Side-chain requirements of a minibinder against an Hpt domain

Target, an Hpt domain protein from Rhodobacterales: MIDWARVRELQDEIGADDFGEIVEVFMEEVEAAIGALPDADKGSELEELMHLIKGCAWNLGFRELGKLCAAGEAAAEAGNGGSVDIDAVMQAFEAAQKVFTEGLQEQRVA

Starting design, a 77-residue minibinder: DEDEEEVERFIRIFKLLQKLKKAAFKAALETGDSDDAEEFFDDNRYVVDRIQKRLIERLEESGNFEAARIFLAMRFQ

Here is the predicted structure of the unmutated complex.
């Protein structure tokens, strides 16, 4: 579920003291983008939101969320945005967020 | 006061995002022509640019136009 090698890369790149801040920034962006999904058109707005969430997911190592948003982005681009399961995206984020937070508490990424 | 604290926090976040973007670019160069590495770099750049734009917009909305101009200049470094 979580790409812990990527999480370690991020921590090394940013520094341990600033890692929490950058994680909060990405979490806030995903939460904001998910909140915007109900009002987004199923074309370019949906495509942009999927792209944004995908990028955050890749940075955080949220592989399942990233895959869902990559598929959602492609669907919106192809004119098939109505097929995107927004609830699945939200659930994948919540699940990944929980595993990620618990993994950090166990100091898997020090 | 509140504006100064917000600007200082935004400066830290802005610089961290620049650092992350540079790290992702370096990683893409080291990996070569891998489709996954190029996609990661493009997605990382997109996210960083989007967040930095939101920070600039928030500064403009609160009337901090000088800070917003400085952040715009920092994006092109």
């Amino acid at each position: 579920m979580i790409d812990w090698a990527r999480v370690r890369e991020l921590q090394d790149e940013i520094g341990a003291d600033d890692f929490g801040e950058i994680v909060e920034v990405f979490m806030e962006e995903v939460e904001a983008a998910i909140g915007a999904l109900p009002d987004a058109d199923k074309g370019s707005e949906l495509e942009e939101l999927m792209h944004l969430i995908k990028g955050c997911a890749w940075n955080l190592g949220f592989r399942e969320l990233g895959k869902l948003c990559a598929a959602g982005e492609a669907a919106a681009e192809a004119g098939n945005g109505g097929s995107v399961d927004i609830d699945a995206v939200m659930q994948a984020f919540e699940a990944a967020q929980k595993v990620f937070t618990e993994g950090l508490q166990e100091q898997r990424v020090a | 006061d509140e504006d100064e604290e917000e600007v200082e926090r935004f400066i830290r976040i802005f610089k961290l995002l620049q650092k992350l973007k540079k790290a992702a670019f370096k990683a893409a160069l080291e990996t070569g022509d891998s489709d996954d590495a190029e996609e990661f770099f493009d997605d990382n750049r997109y996210v960083v640019d989007r967040i930095q734009k939101r920070l600039i917009e928030r500064l403009e909305e609160s009337g901090n136009f000088e800070a917003a101009r400085i952040f715009l200049a920092m994006r092109f470094q």

The site is helical. It combines the target's nonpolar Ile22, Val25, Phe26, Leu52 and Trp58 with charged residues such as Glu13, Glu21, Glu29 and Lys54. The binder's first helix lies against target residues between Leu10 and Phe26, while its second covers the stretch from Glu48 to Asn59 and reaches Phe26 and Glu29. Nothing here is measured: structures and outcomes alike are computed predictions. Each step mutates the baseline, meaning the best binder design so far.

1. With glutamine in place of Asn44 and alanine in place of Val47, the design scores above the baseline and replaces it. Asn44 hydrogen-bonds to target Asn59; Gln44 does so through its backbone and also rests against target Trp58. Ala47 gives up the target's Phe26 and Leu52 but keeps Gly55 and Cys56. A smaller residue may let the helix settle closer, though either mutation could supply the gain. Elsewhere, binder Arg12 gains a salt bridge to target Asp18.

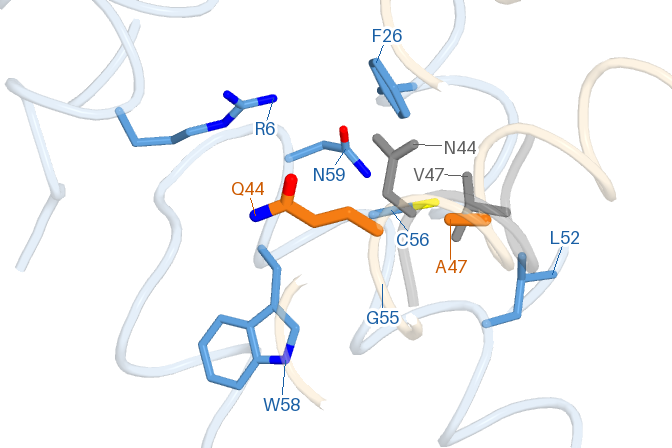
Alanine in place of Val47 and glutamine in place of Asn44, with old side chains gray, new ones orange, and target residues including Gly55, Trp58 and Asn59 blue. In every panel, a dashed line is a polar contact in that particular model; the description keeps to bonds found in a majority of the models.

2. Leucine in place of Asp43 and asparagine in place of Tyr46 score far below the baseline. Leu43 still touches the target's Lys54 and Trp58, but cannot form the aspartate's salt bridge to Lys54 or hydrogen bond to His51. Asn46 hydrogen-bonds to target His51 but loses the ring's packing against it and Leu52. Both losses plausibly contribute.

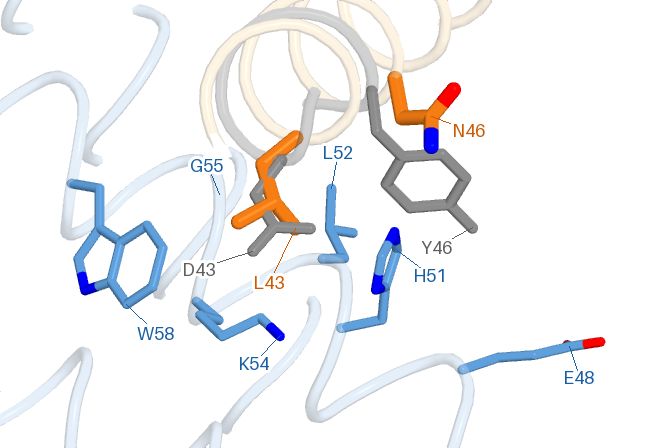
Leucine in place of Asp43 and asparagine in place of Tyr46, with target His51, Leu52, Lys54 and Trp58.

3. Given phenylalanine in place of Ile13 and leucine in place of Arg50, the binder scores below the baseline. Phe13 adds contact with target Ile22, and Leu50 retains target Leu52. Binder Arg9, however, loses its salt bridge to target Glu21, perhaps because the bulky ring disturbs the first helix's fit.

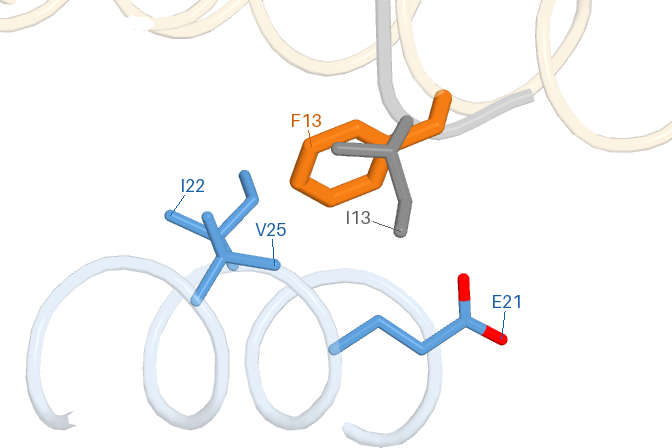
Phenylalanine in place of Ile13, beside target Glu21, Ile22 and Val25.

4. Lysine in place of Ala23 and tyrosine in place of Phe40 score above the baseline, and both are carried forward. Where alanine only grazes the target's Glu13, the long, positive lysine forms salt bridges with it and Glu9. Tyr40 lies against target Trp58 as phenylalanine does. Charge pairing is the likelier cause, although it is not tested alone.

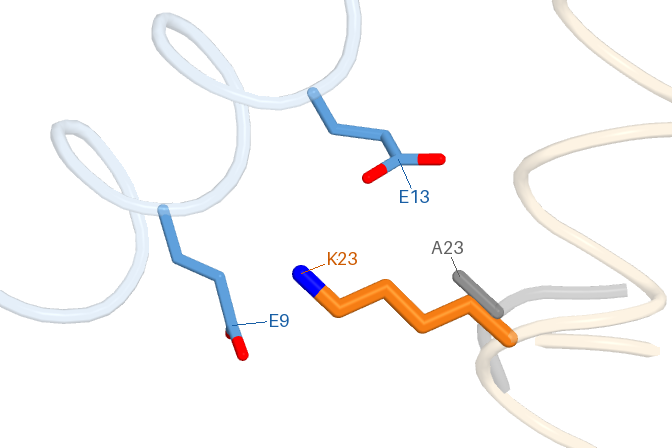
Lysine in place of Ala23, with target Glu9 and Glu13.

5. This step puts leucine in place of both Asp43 and Ile51, and scores far below the baseline. No reliable binding arrangement emerges, so new contacts cannot be read. Leucine cannot reproduce the aspartate's polar bonds to target His51 and Lys54, and may fit target Val25 and Phe26 differently from isoleucine.

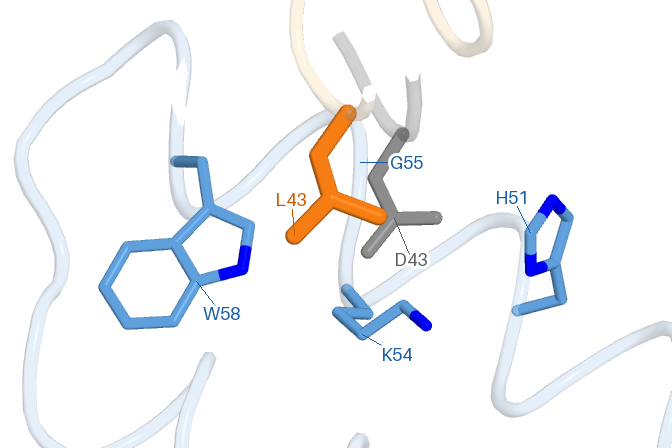
Leucine in place of Asp43, near target His51, Lys54 and Trp58.

6. Glutamine in place of both Leu16 and Arg50 scores level with the baseline, which stands. Gln16 preserves leucine's packing and adds hydrogen bonds to the target's Asp18 and Ile14 backbone. Gln50 keeps target Leu52 but loses a salt bridge to target Glu48. These effects may cancel, or each may be small.

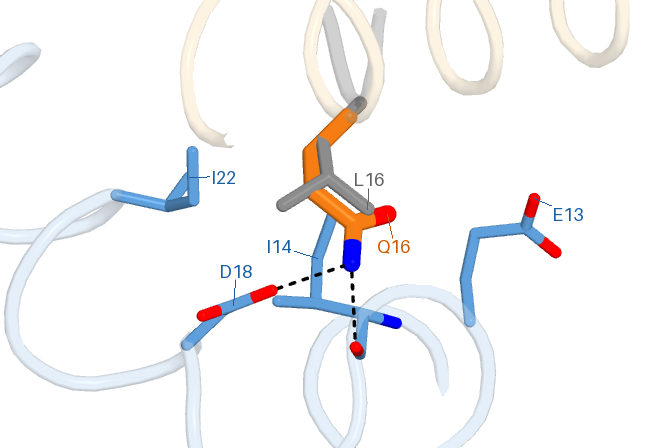
Glutamine in place of Leu16, among target Ile14, Asp18 and Ile22.

7. With glutamate in place of both Asp43 and Ile51, the design scores far below the baseline. The complex is too uncertain to assign contacts. Glu43 keeps the charge but lengthens the side chain, while Glu51 puts an acid where isoleucine meets the target's nonpolar Val25 and Phe26 and acidic Glu29. Either could be responsible.

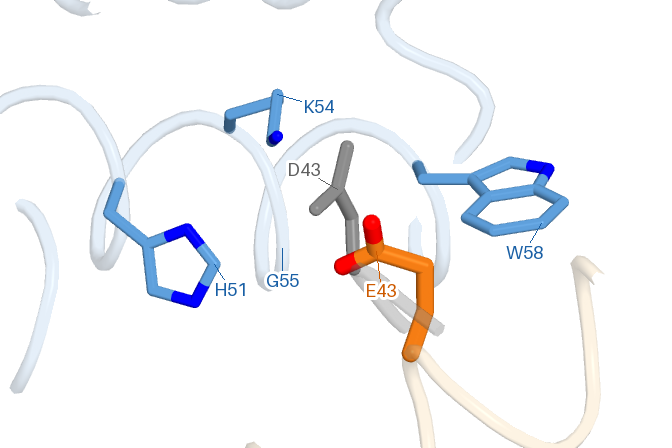
Glutamate in place of Asp43, near target His51, Lys54 and Trp58.

8. Arginine in place of Asp3 and glutamine in place of Asp42 score about the same as the baseline and are not kept. Neither position steadily touches the target, before or after.

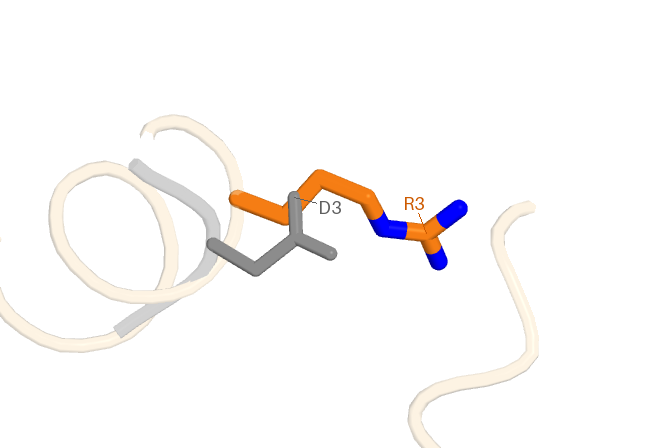
Arginine in place of Asp3, with no target residue close enough to draw.

9. Methionine in place of Gln44 and lysine in place of Arg58 score on a par with the baseline, so neither is retained. Met44 keeps the target's Trp58 and Asn59 and reaches its Arg6, but loses a hydrogen bond to the Trp58 backbone. Lys58 reduces a salt bridge with target Glu28 to a glancing contact. Added packing may offset these losses.

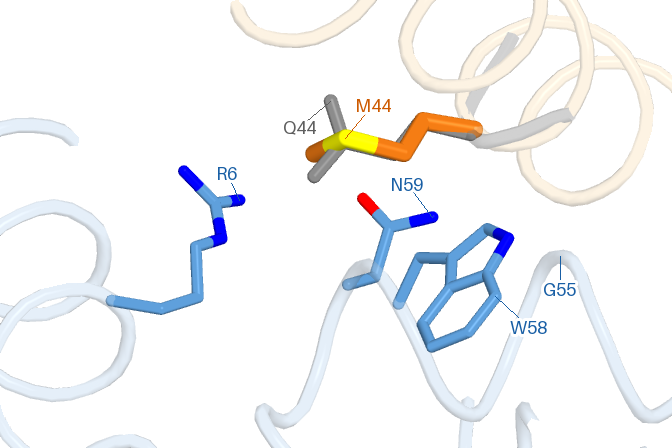
Methionine in place of Gln44, with target Arg6, Trp58 and Asn59.

10. A design with isoleucine in place of Val48 and methionine in place of Phe71 scores above the baseline and succeeds it. Ile48 keeps valine's contact with target Phe26 and extends to target Asn59, although binder Leu20 leaves Phe26. Position 71, in the third helix, has no steady target contact in either form. Better filling at position 48 is plausible, but an indirect effect of Met71 is not excluded.

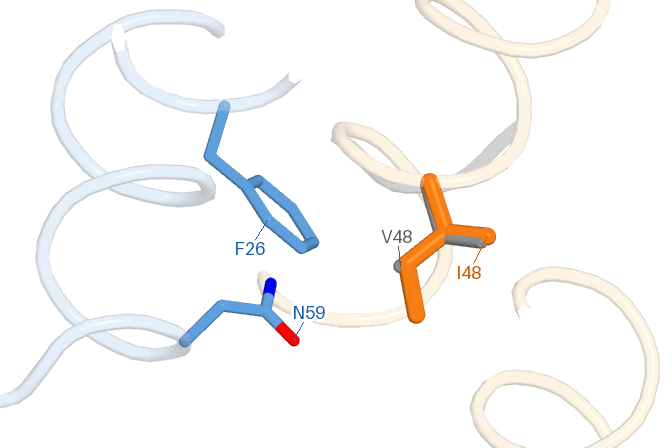
Isoleucine in place of Val48, beside target Phe26 and Asn59.

11. Alanine in place of Phe10 and glutamine in place of Arg50 score level with the baseline and are set aside. Position 10 stays clear of the target, and Gln50 meets target Leu52 as arginine does. Binder Arg58 loses its salt bridge to target Glu28 without evident cost.

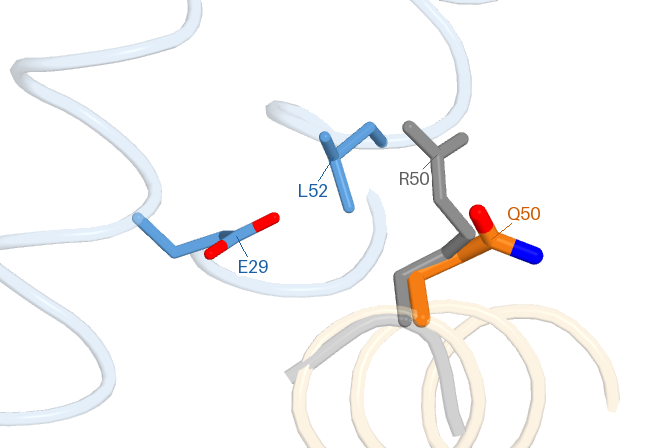
Glutamine in place of Arg50, with target Glu29 and Leu52.

12. Leucine in place of Ala37 and asparagine in place of Phe76 leave the score essentially unchanged, and the baseline holds. Old and new residues alike lack a lasting target contact.

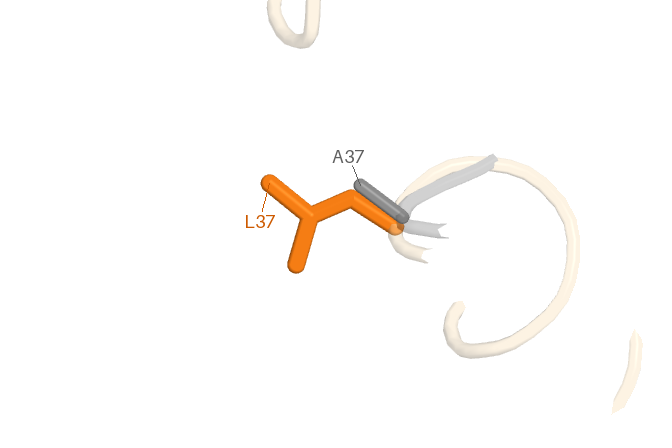
Leucine in place of Ala37, with no target residue nearby.

13. Alanine in place of Arg9, together with tyrosine in place of Ile48, scores far below the baseline. Ala9 forfeits the salt bridge to target Glu21. Tyr48 keeps isoleucine's packing partners and adds hydrogen bonds to target Arg6 and Asn59, yet binder Gln44 loses target Trp58, and binder Leu17 loses target Phe26. The large ring may displace its neighbours, compounding the lost charge pair.

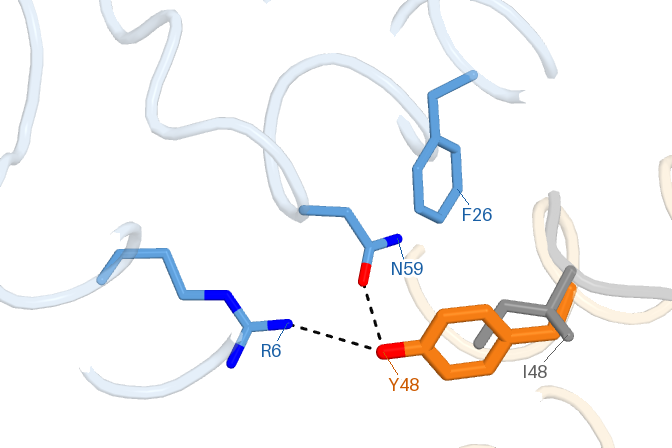
Tyrosine in place of Ile48, among target Arg6, Phe26 and Asn59.

14. With glutamate in place of Arg12 and glycine in place of Ile48, the binder scores far below the baseline. It cannot be placed reliably on the target. Glu12 would be expected to repel the arginine's partners, target Asp18 and Glu21. Glycine offers target Phe26 no side chain and tends to destabilize helices.

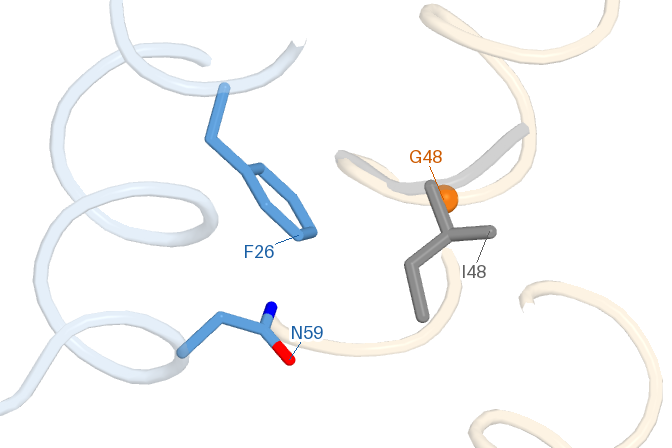
Glycine in place of Ile48, with target Phe26 and Asn59.

15. Histidine in place of Lys19 and tyrosine in place of Asp43 score far below the baseline. His19 hydrogen-bonds to target Glu13, and Tyr43 to target Lys54, but both original salt bridges disappear. So do the hydrogen bond to target His51 and binder Glu39's salt bridge to Lys54. Neutral contacts seem to substitute poorly for these charge pairs.

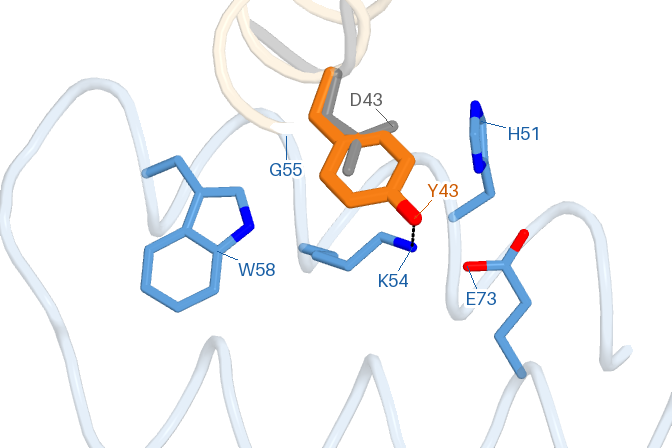
Tyrosine in place of Asp43, near target His51, Lys54 and Trp58.

16. Arginine in place of Asp3, now with phenylalanine in place of Asn64, scores about even with the baseline and is not adopted. Neither the helical position 3 nor the loop position 64 engages the target steadily. Binder Arg58 again loses its salt bridge to target Glu28.

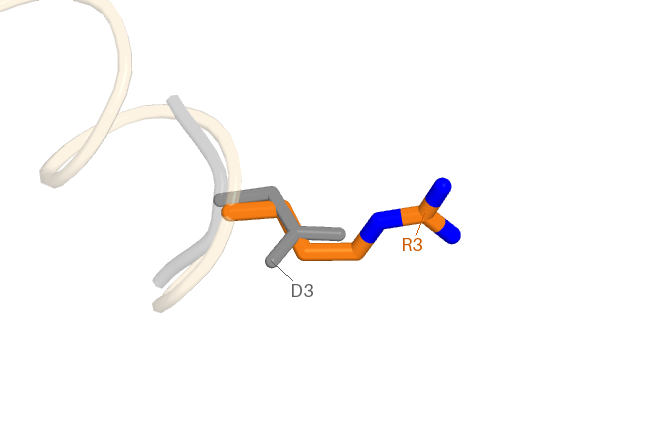
Arginine in place of Asp3, with no target residue in drawing range.

17. Alanine in place of Arg45 and lysine in place of Ser62 score much like the baseline, which remains. Both sit in the second helix, but neither position holds a target contact before or after mutation.

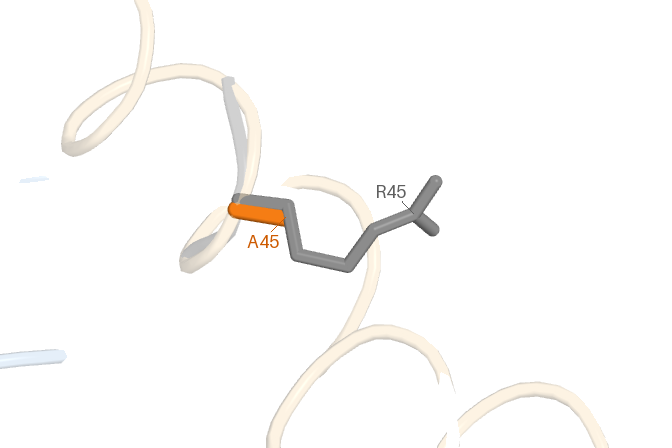
Alanine in place of Arg45, with no target residue close enough to show.

The best design carries the mutations of steps 1, 4 and 10. It scores far above the starting design, and its interface is predicted with confidence.

Final design: DEDEEEVERFIRIFKLLQKLKKKAFKAALETGDSDDAEEYFDDQRYAIDRIQKRLIERLEESGNFEAARIMLAMRFQ

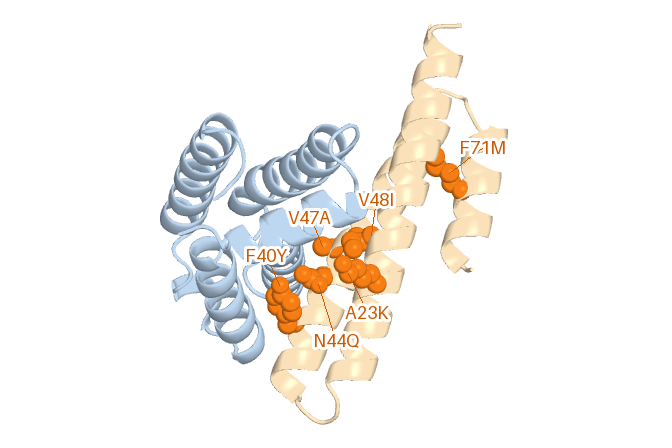
The final complex, with the target pale blue, the binder pale orange and side chains that differ from the start as orange spheres.

The predictions favor a nonpolar centre flanked by complementary charges. On the binder's first helix, Ile13, Leu17 and Leu20 cover hydrophobic target surface, while positive side chains at 9, 12, 19 and 23 meet the target's Glu13, Asp18 and Glu21. On the second helix, they favor aspartate at 43 for target His51 and Lys54, aromatic rings at 40 and 46, and glutamine or methionine at 44 against target Trp58. A small residue suits position 47, opposite target Gly55, and isoleucine suits 48 and 51, against target Phe26.

The predictions disfavor designs that replace binder Asp43, remove the first helix's interfacial positive charges, or make position 48 very large or very small. Because mutations come in pairs throughout, each single-position preference remains an inference. Binder positions 16, 50 and 58 appear more tolerant, and steps confined to residues outside the interface bring no predicted gain in binding.